The target is the lactococcin A immunity protein from Ligilactobacillus acidipiscis.

Target sequence: MKRNKAAEDIAKDINSLLQDAITEDERTLLIAAKRRLDKKEYLPKIVGGLKGDLTPLATGRKLSPQVSKFYLKLLNSKYSDKGLGRGLFAVWGNSF

Starting nanobody (VHH), numbered sequentially along the chain: QVQLQESGGGLVQAGSSLRLACAATGSISTFLYMGWYRQAPGKQRGMVAIILDDGSLIYADSVKGRFTISRDNAKNTVYLQMNSLKPEDTATYYCHAVELLRSSRGTKFDDYWGQGTQVTVSS

Folding the sequences together gives this model.
């Protein structure tokens, strides 16, 4: 339930941003994330990837105002593995 | 390695229609999205219409209801049907395509641009 609502919320934000005057780089990254959401990929991985992809643009002050607001929402969000019920094995790699 | 070739531009009177085509050639894979941008003299380049790989469509507000983007996968071609043309639609129209590249370190993409085709709408 929480995962479905979180994924719907992010998808709604992305769809709204795609209607705005955003840069080509922002549009490409948001469309890529939208396609992963549509395929029902693991939400914490989608959010983590999107945060990582947007960070260089944020650091370079290249984000449009509306995408910058969305980026800050992602930084403050509870979409991590902890917030979505991922297991307790926490490592820097993907080994289990 | 992908090349985009636009065609179909021209000089028309207001109220007329034109159909632009963008043919993709070369090492063609599935694009994440393709679409049309336009740039008038002294203006920044702006999105006009985009078609995603799943068939979803995105239009700029200024062209909604007048322009229709479509794709013919058999011909690797994207079309822009432009109806009810206005003088403010005068611009160079550029085809744009984005290919998503898979990488273990993150999202990578290549984008491609055509050379542009001129559309001029006289009153």
């Amino acid at each position: 339930m929480k995962r479905n609502k979180a994924a719907e919320d992010i998808a709604k934000d992305i769809n709204s941003l795609l209607q705005d005057a955003i840069t080509e780089d922002e549009r490409t990254l948001l469309i890529a994330a939208k396609r992963r959401l549509d395929k029902k990929e693991y939400l914490p991985k989608i959010v983590g990837g999107l945060k990582g992809d947007l960070t260089p643009l944020a650091t370079g002050r290249k984000l449009s105002p509306q995408v910058s607001k969305f980026y800050l929402k992602l930084l403050n969000s509870k979409y991590s593995d902890k917030g979505l019920g991922r297991g307790l094995f926490a490592v820097w790699g993907n080994s289990f | 390695q992908v090349q985009l070739q636009e065609s179909g531009g021209g000089l028309v009177q207001a109220g007329s229609s034109l159909r632009l085509a963008c043919a993709a050639t070369g090492s063609i894979s599935t694009f994440l999205y393709m679409g049309w941008y336009r740039q008038a003299p002294g203006k920044q380049r702006g999105m006009v219409a985009i078609i995603l790989d799943d068939g979803s469509l995105i239009y700029a507000d200024s062209v909604k209801g007048r322009f229709t983007i479509s794709r013919d996968n058999a011909k690797n071609t994207v079309y822009l049907q432009m109806n009810s043309l206005k003088p403010e639609d005068t611009a160079t129209y550029y085809c744009h395509a984005v290919e998503l590249l898979r990488s273990s370190r993150g999202t990578k993409f290549d984008d491609y641009w055509g050379q542009g085709t001129q559309v001029t709408v006289s009153s």

All structures and changes in binding described here are computed predictions, and none has been measured.

## Candidate 1: position 58

Valine in place of Ile58, in the binder's CDR2, is predicted to be neutral. Isoleucine rests against target Leu18, whereas the shorter valine only grazes Leu18, Gln19 and Arg27. A close fit here appears to matter little, and the starting design remains the parent sequence.

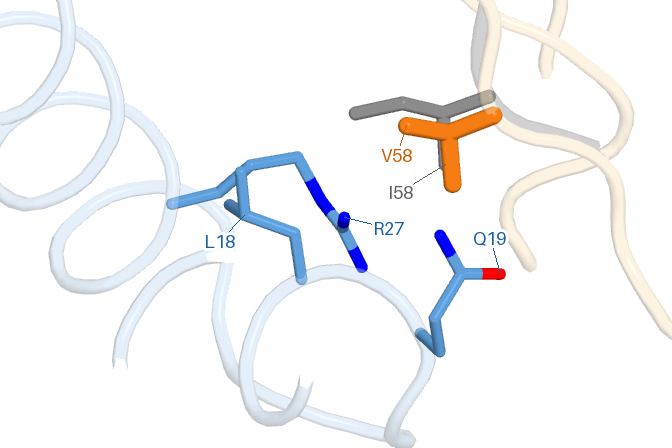
Valine in place of Ile58 near target Leu18, Gln19 and Arg27, with the old side chain in gray, the new one in orange and target residues in blue. Here and below, any dashes link polar atoms that lie close in one sampled model; a bond that most other predictions lack is treated as absent in the text.

## Candidate 2: position 33

Glutamine in place of Tyr33, in CDR1, is predicted to be strongly deleterious. The tyrosine hydrogen-bonds to target Thr28 and lies against Thr28 and Ile31, both in a helix. With glutamine, the binder cannot be placed reliably on the target. Glutamine can form hydrogen bonds but lacks a broad, rigid ring, which may be what this surface requires. The swap is dropped.

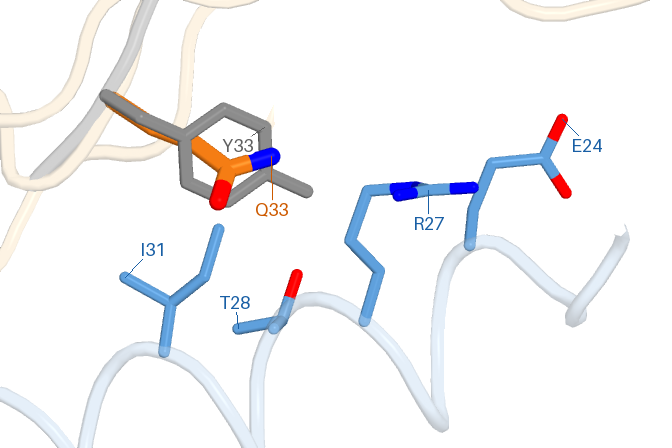
Glutamine in place of Tyr33, overlaid on the parent pose, with target Glu24, Arg27, Thr28 and Ile31.

## Candidate 3: position 33

Serine in place of Tyr33 is also predicted to be strongly deleterious. No dependable binding arrangement emerges. Serine keeps a hydroxyl but holds it close to the backbone, probably too far from target Thr28, and offers little surface to cover Ile31. The parent sequence keeps its tyrosine.

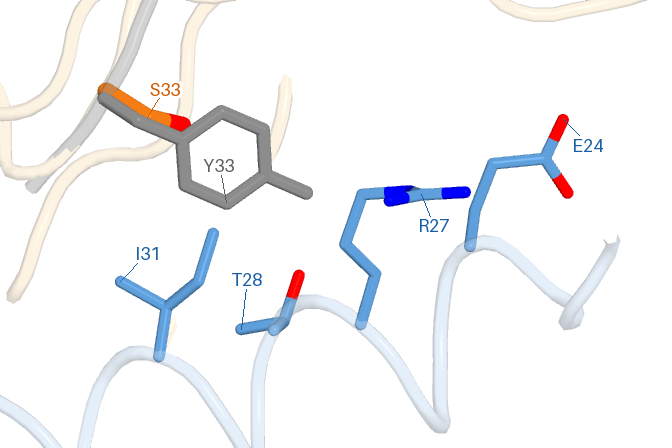
Serine in place of Tyr33, overlaid on the parent pose, with target Glu24, Arg27, Thr28 and Ile31.

## Candidate 4: position 32

With arginine in place of Leu32, in CDR1, the predicted effect is severely deleterious. Leucine sits on a nonpolar patch formed by target Ile31 and Ala32, and the arginine variant has no well-defined position on the target. A long, charged side chain is plausibly a poor match for that patch, especially with target Arg35 nearby. Leucine stays.

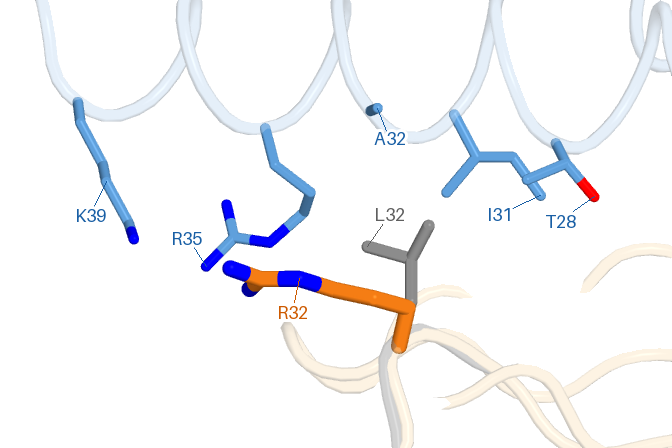
Arginine in place of Leu32, overlaid on the parent pose, with target Thr28, Ile31, Ala32, Arg35 and Lys39.

## Candidate 5: position 107

Valine in place of Thr107, in CDR3, is predicted to be deleterious. Threonine hydrogen-bonds to target Arg36 and Asp53, while valine merely brushes Arg36. The two side chains are similar in shape, but valine has a methyl group where threonine has a hydroxyl, so the loss most likely reflects the missing hydrogen bonds. The swap is not carried forward.

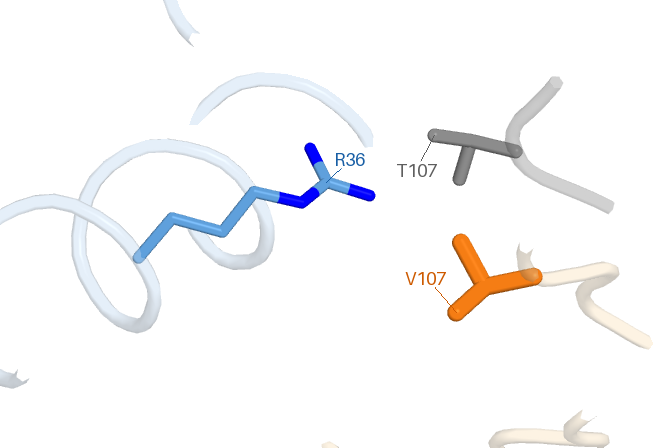
Valine in place of Thr107 beside target Arg36, with the parent binder overlaid on the new pose.

## Candidate 6: position 33

For leucine in place of Tyr33, the prediction is a large deleterious effect. The modelled complex is again uncertain. Leucine could offer nonpolar surface to target Ile31, but it is shorter than tyrosine, is not flat and cannot hydrogen-bond to Thr28 through its side chain. Hydrophobicity alone seems insufficient, and the parent sequence is unchanged.

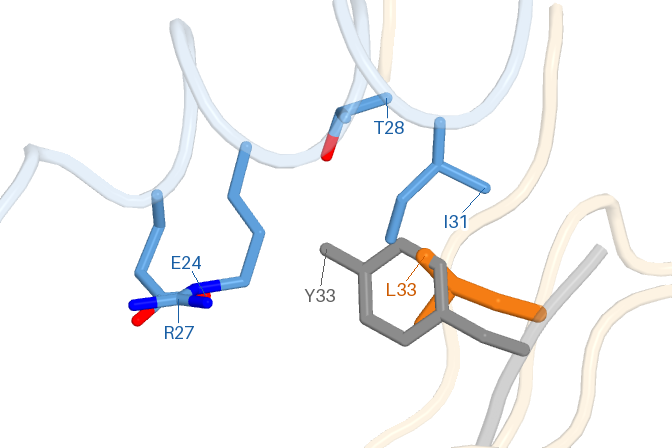
Leucine in place of Tyr33, with target Glu24, Arg27, Thr28 and Ile31.

## Candidate 7: position 54

Tryptophan in place of Asp54, in CDR2, is predicted to be neutral. The aspartate touches target Arg35 and forms a salt bridge with it, but also lies near the like-charged Asp38. Tryptophan gives up the salt bridge, spreads across target Ile31, Lys34 and Arg35, and hydrogen-bonds to Asp38. The added contact and relief of repulsion may simply offset the lost charge pair. The swap is not adopted.

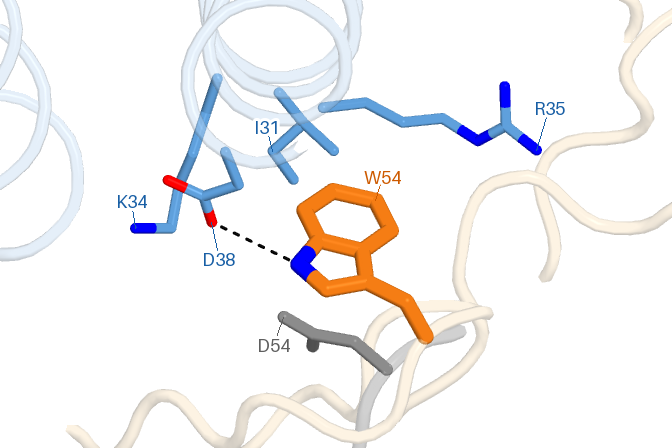
Tryptophan in place of Asp54, with target Ile31, Lys34, Arg35 and Asp38.

## Candidate 8: position 54

Tyrosine in place of Asp54 likewise has a neutral predicted effect. The salt bridge is lost, and the tyrosine lies against target Arg35 and Asp38, hydrogen-bonding to the latter. Elsewhere, binder Leu32 gains contact with Arg35, and binder Ile50 and Ile58 reach target Ile31. These additions bring no net advantage, suggesting that an acid and a hydrogen-bonding aromatic serve about equally well here. The parent sequence retains Asp54.

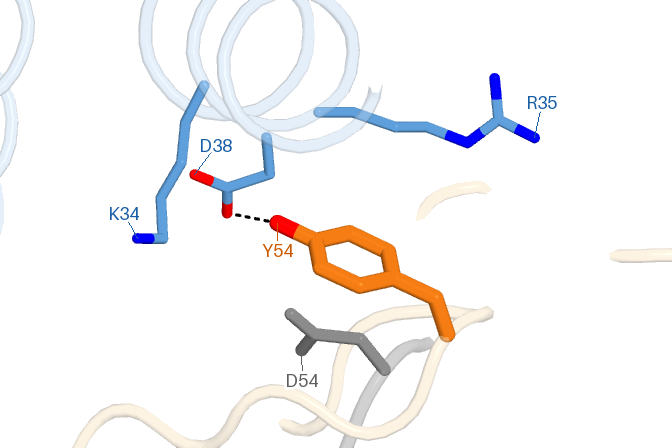
Tyrosine in place of Asp54, with target Lys34, Arg35 and Asp38.

## Candidate 9: position 32

Asparagine in place of Leu32 is predicted to be highly deleterious. The binder no longer settles into a credible placement. Asparagine is close to leucine in size but presents a polar amide to target Ile31 and Ala32. Taken with the arginine result, this suggests that the position needs nonpolar character, and the swap is discarded.

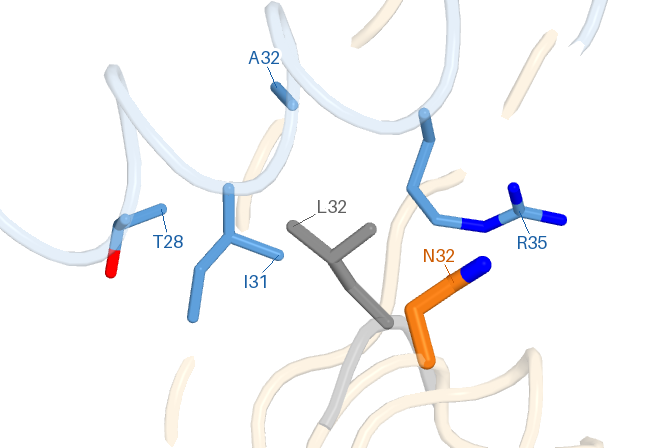
Asparagine in place of Leu32, overlaid on the parent pose, with target Thr28, Ile31, Ala32 and Arg35.

## Candidate 10: position 33

A strongly deleterious effect is predicted for histidine in place of Tyr33. How this variant would sit on the target is unresolved. Histidine is aromatic and can hydrogen-bond, but its ring is smaller and more polar, and its reach is shorter. All the replacements tried here are consistent with a need for both a large ring against target Thr28 and Ile31 and a hydroxyl at its tip, although they do not separate the two contributions. Tyr33 is kept.

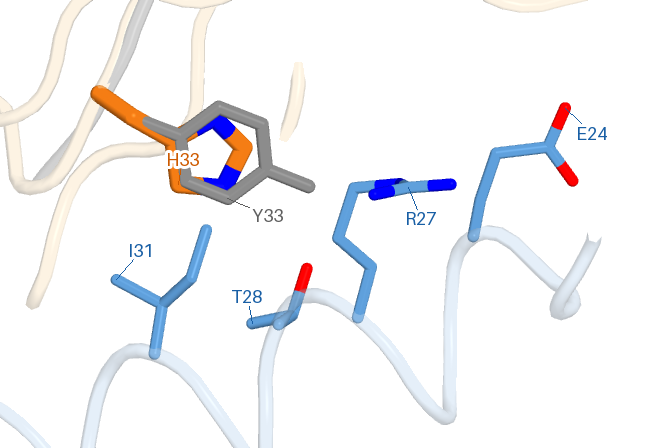
Histidine in place of Tyr33, overlaid on the parent pose, with target Glu24, Arg27, Thr28 and Ile31.

## Candidate 11: position 111

Alanine in place of Asp111, in CDR3, is predicted to be beneficial. Neither residue makes a persistent contact with the target, so direct contacts do not explain the gain. Removing a negative charge might alter the loop's preferred shape or its longer-range electrostatics. This candidate becomes the parent sequence.

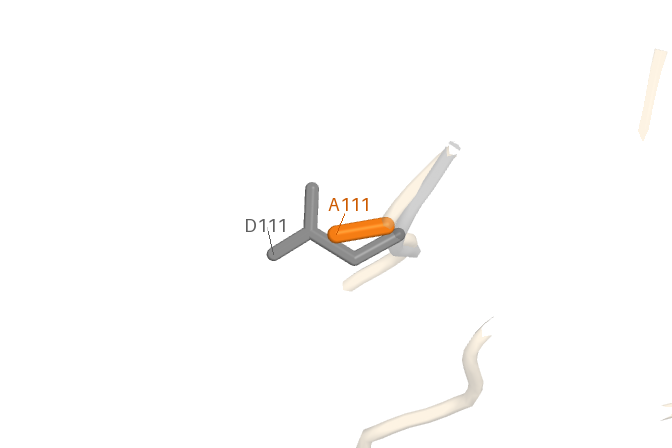
Alanine in place of Asp111, with no target residue near enough to be drawn.

## Candidate 12: position 109

Valine in place of Phe109, in CDR3, is deleterious according to the prediction. In the current parent sequence, the phenylalanine ring covers target Thr28, Leu29 and Ala32. Valine reaches only Thr28, and the reduced coverage of this largely nonpolar stretch of helix probably accounts for the loss. The swap is dropped.

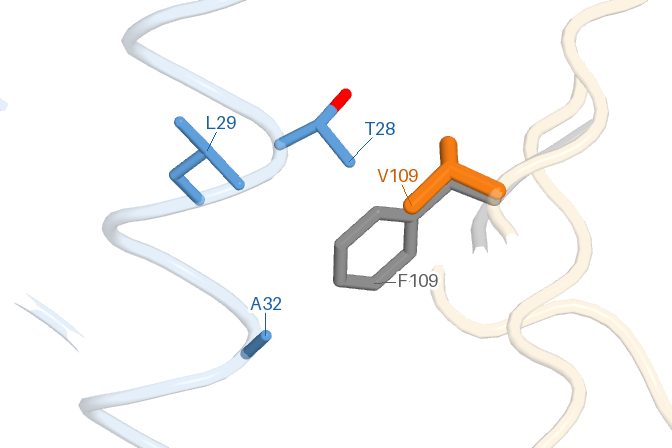
Valine in place of Phe109, with target Thr28, Leu29 and Ala32.

## Candidate 13: position 99

Lysine in place of Glu99, in CDR3, is predicted to be beneficial. Neither side chain engages the target consistently, but other contacts in the loop shift. Binder Val98 now touches target Thr28, and binder Thr107 gains contact with target Leu29 and a backbone hydrogen bond to target Asp53. Binder Phe109 loses touch with target Ala32. The charge reversal may therefore act indirectly, by changing how CDR3 sits. The new parent sequence carries both Lys99 and Ala111.

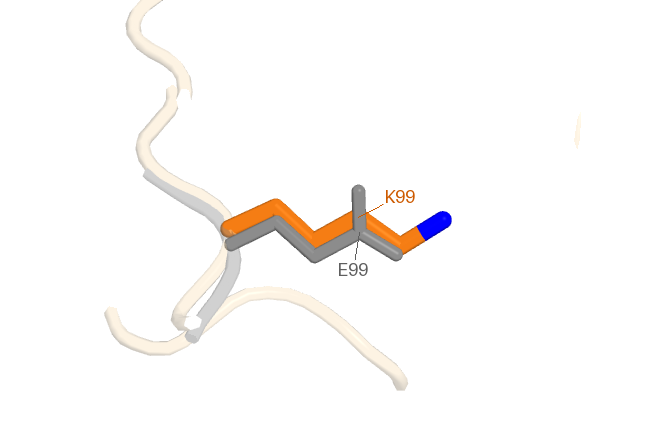
Lysine in place of Glu99, with no target residue within drawing distance.

## Candidate 14: position 109

With tyrosine in place of Phe109, a beneficial effect is predicted. Phenylalanine at this stage lies against target Asp25 and Thr28. Tyrosine keeps the Thr28 contact and hydrogen-bonds to Asp25, whose carboxylate is a natural partner for the added hydroxyl. That bond is the likely source of the gain, which comes even though binder Asp54 loses its contact and salt bridge with target Arg35. Tyr109 joins Lys99 and Ala111 in the parent sequence.

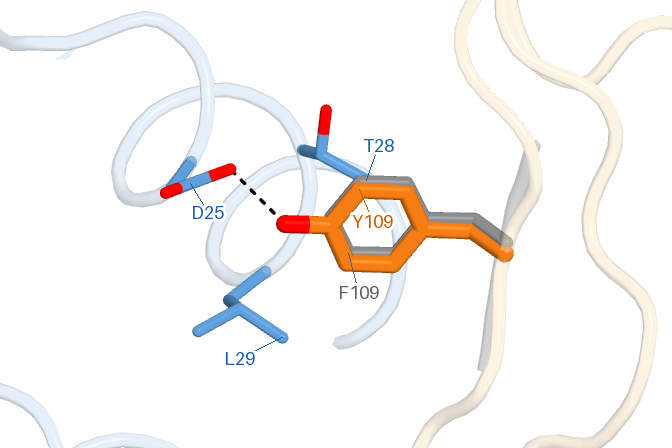
Tyrosine in place of Phe109, with target Asp25, Thr28 and Leu29.

## Candidate 15: position 29

Alanine in place of Ser29, in CDR1, is expected to be neutral. Neither residue has a lasting contact with the target, so the serine hydroxyl appears to contribute little to the interface. The parent sequence stays as it is.

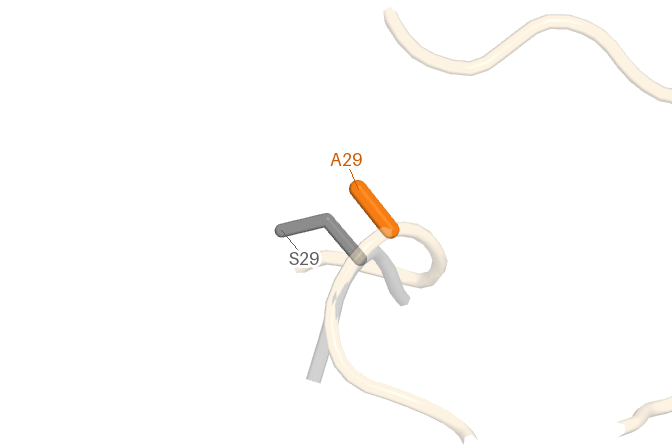
Alanine in place of Ser29, with no target residue close enough to appear.

## Candidate 16: position 56

The prediction for glutamate in place of Ser56, in CDR2, is neutral. Serine makes no regular contact with the target, whereas glutamate forms a salt bridge with target Lys34. Binder Asp53 and Asp54 also lie against target Arg35, and Asp54 recovers its salt bridge there. These contacts yield no evident gain, perhaps because charge pairs exposed to water barely repay the cost of displacing it. The swap is not adopted.

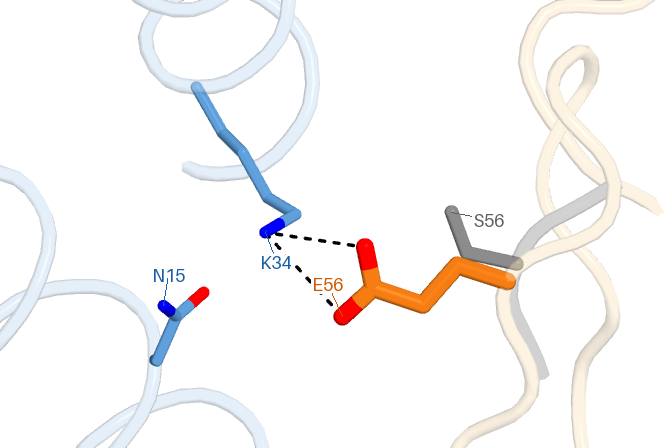
Glutamate in place of Ser56, with target Asn15 and Lys34.

## Final design

The best design overall is candidate 14, with lysine in place of Glu99, tyrosine in place of Phe109 and alanine in place of Asp111, all in CDR3. It is predicted to bind far better than the starting nanobody, and its interface is modelled with confidence.

Final sequence: QVQLQESGGGLVQAGSSLRLACAATGSISTFLYMGWYRQAPGKQRGMVAIILDDGSLIYADSVKGRFTISRDNAKNTVYLQMNSLKPEDTATYYCHAVKLLRSSRGTKYDAYWGQGTQVTVSS

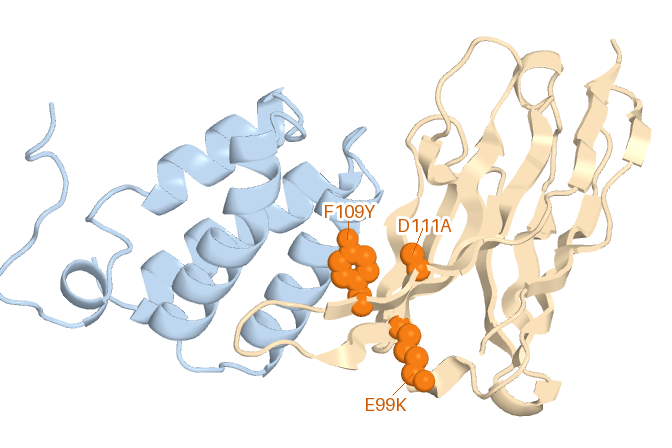
The final complex, with the target in pale blue, the binder in pale orange and the side chains that differ from the start as orange spheres.

## What the predictions favor

The predictions favor a binder that covers the helical target surface around Thr28, Ile31 and Ala32. The most sensitive binder positions tested are in CDR1. Position 33 favors tyrosine, which lies on target Thr28 and Ile31 and hydrogen-bonds to Thr28, while position 32 favors the nonpolar leucine against target Ile31 and Ala32. Smaller substitutes for Tyr33 and polar or charged substitutes for Leu32 are best avoided.

In CDR3, position 107 favors threonine, which can hydrogen-bond to target Asp53. Position 109 favors an aromatic ring on target Thr28, preferably with a hydroxyl for Asp25. Valine is disfavored at both. Lysine at 99 and alanine at 111 are preferred to the original acidic residues, apparently through indirect effects.

Other modelled contacts surround this core, although their importance is untested. In the framework, Tyr37, Arg45 and Trp113 meet target Glu24, with Arg45 forming a salt bridge, and Lys64 hydrogen-bonds to target Gln19. Binder Tyr37, Met47 and Ile50 engage target Arg27, binder Leu52 rests on target Ile31 and Lys34, and binder Asp53 pairs with target Arg35.

Binder positions 29, 54, 56 and 58 tolerate the swaps tried, but extra aromatic contact or salt bridges near target Lys34, Arg35 and Asp38 bring no predicted gain. The predictions instead favor preserving Leu32 and Tyr33 while refining CDR3.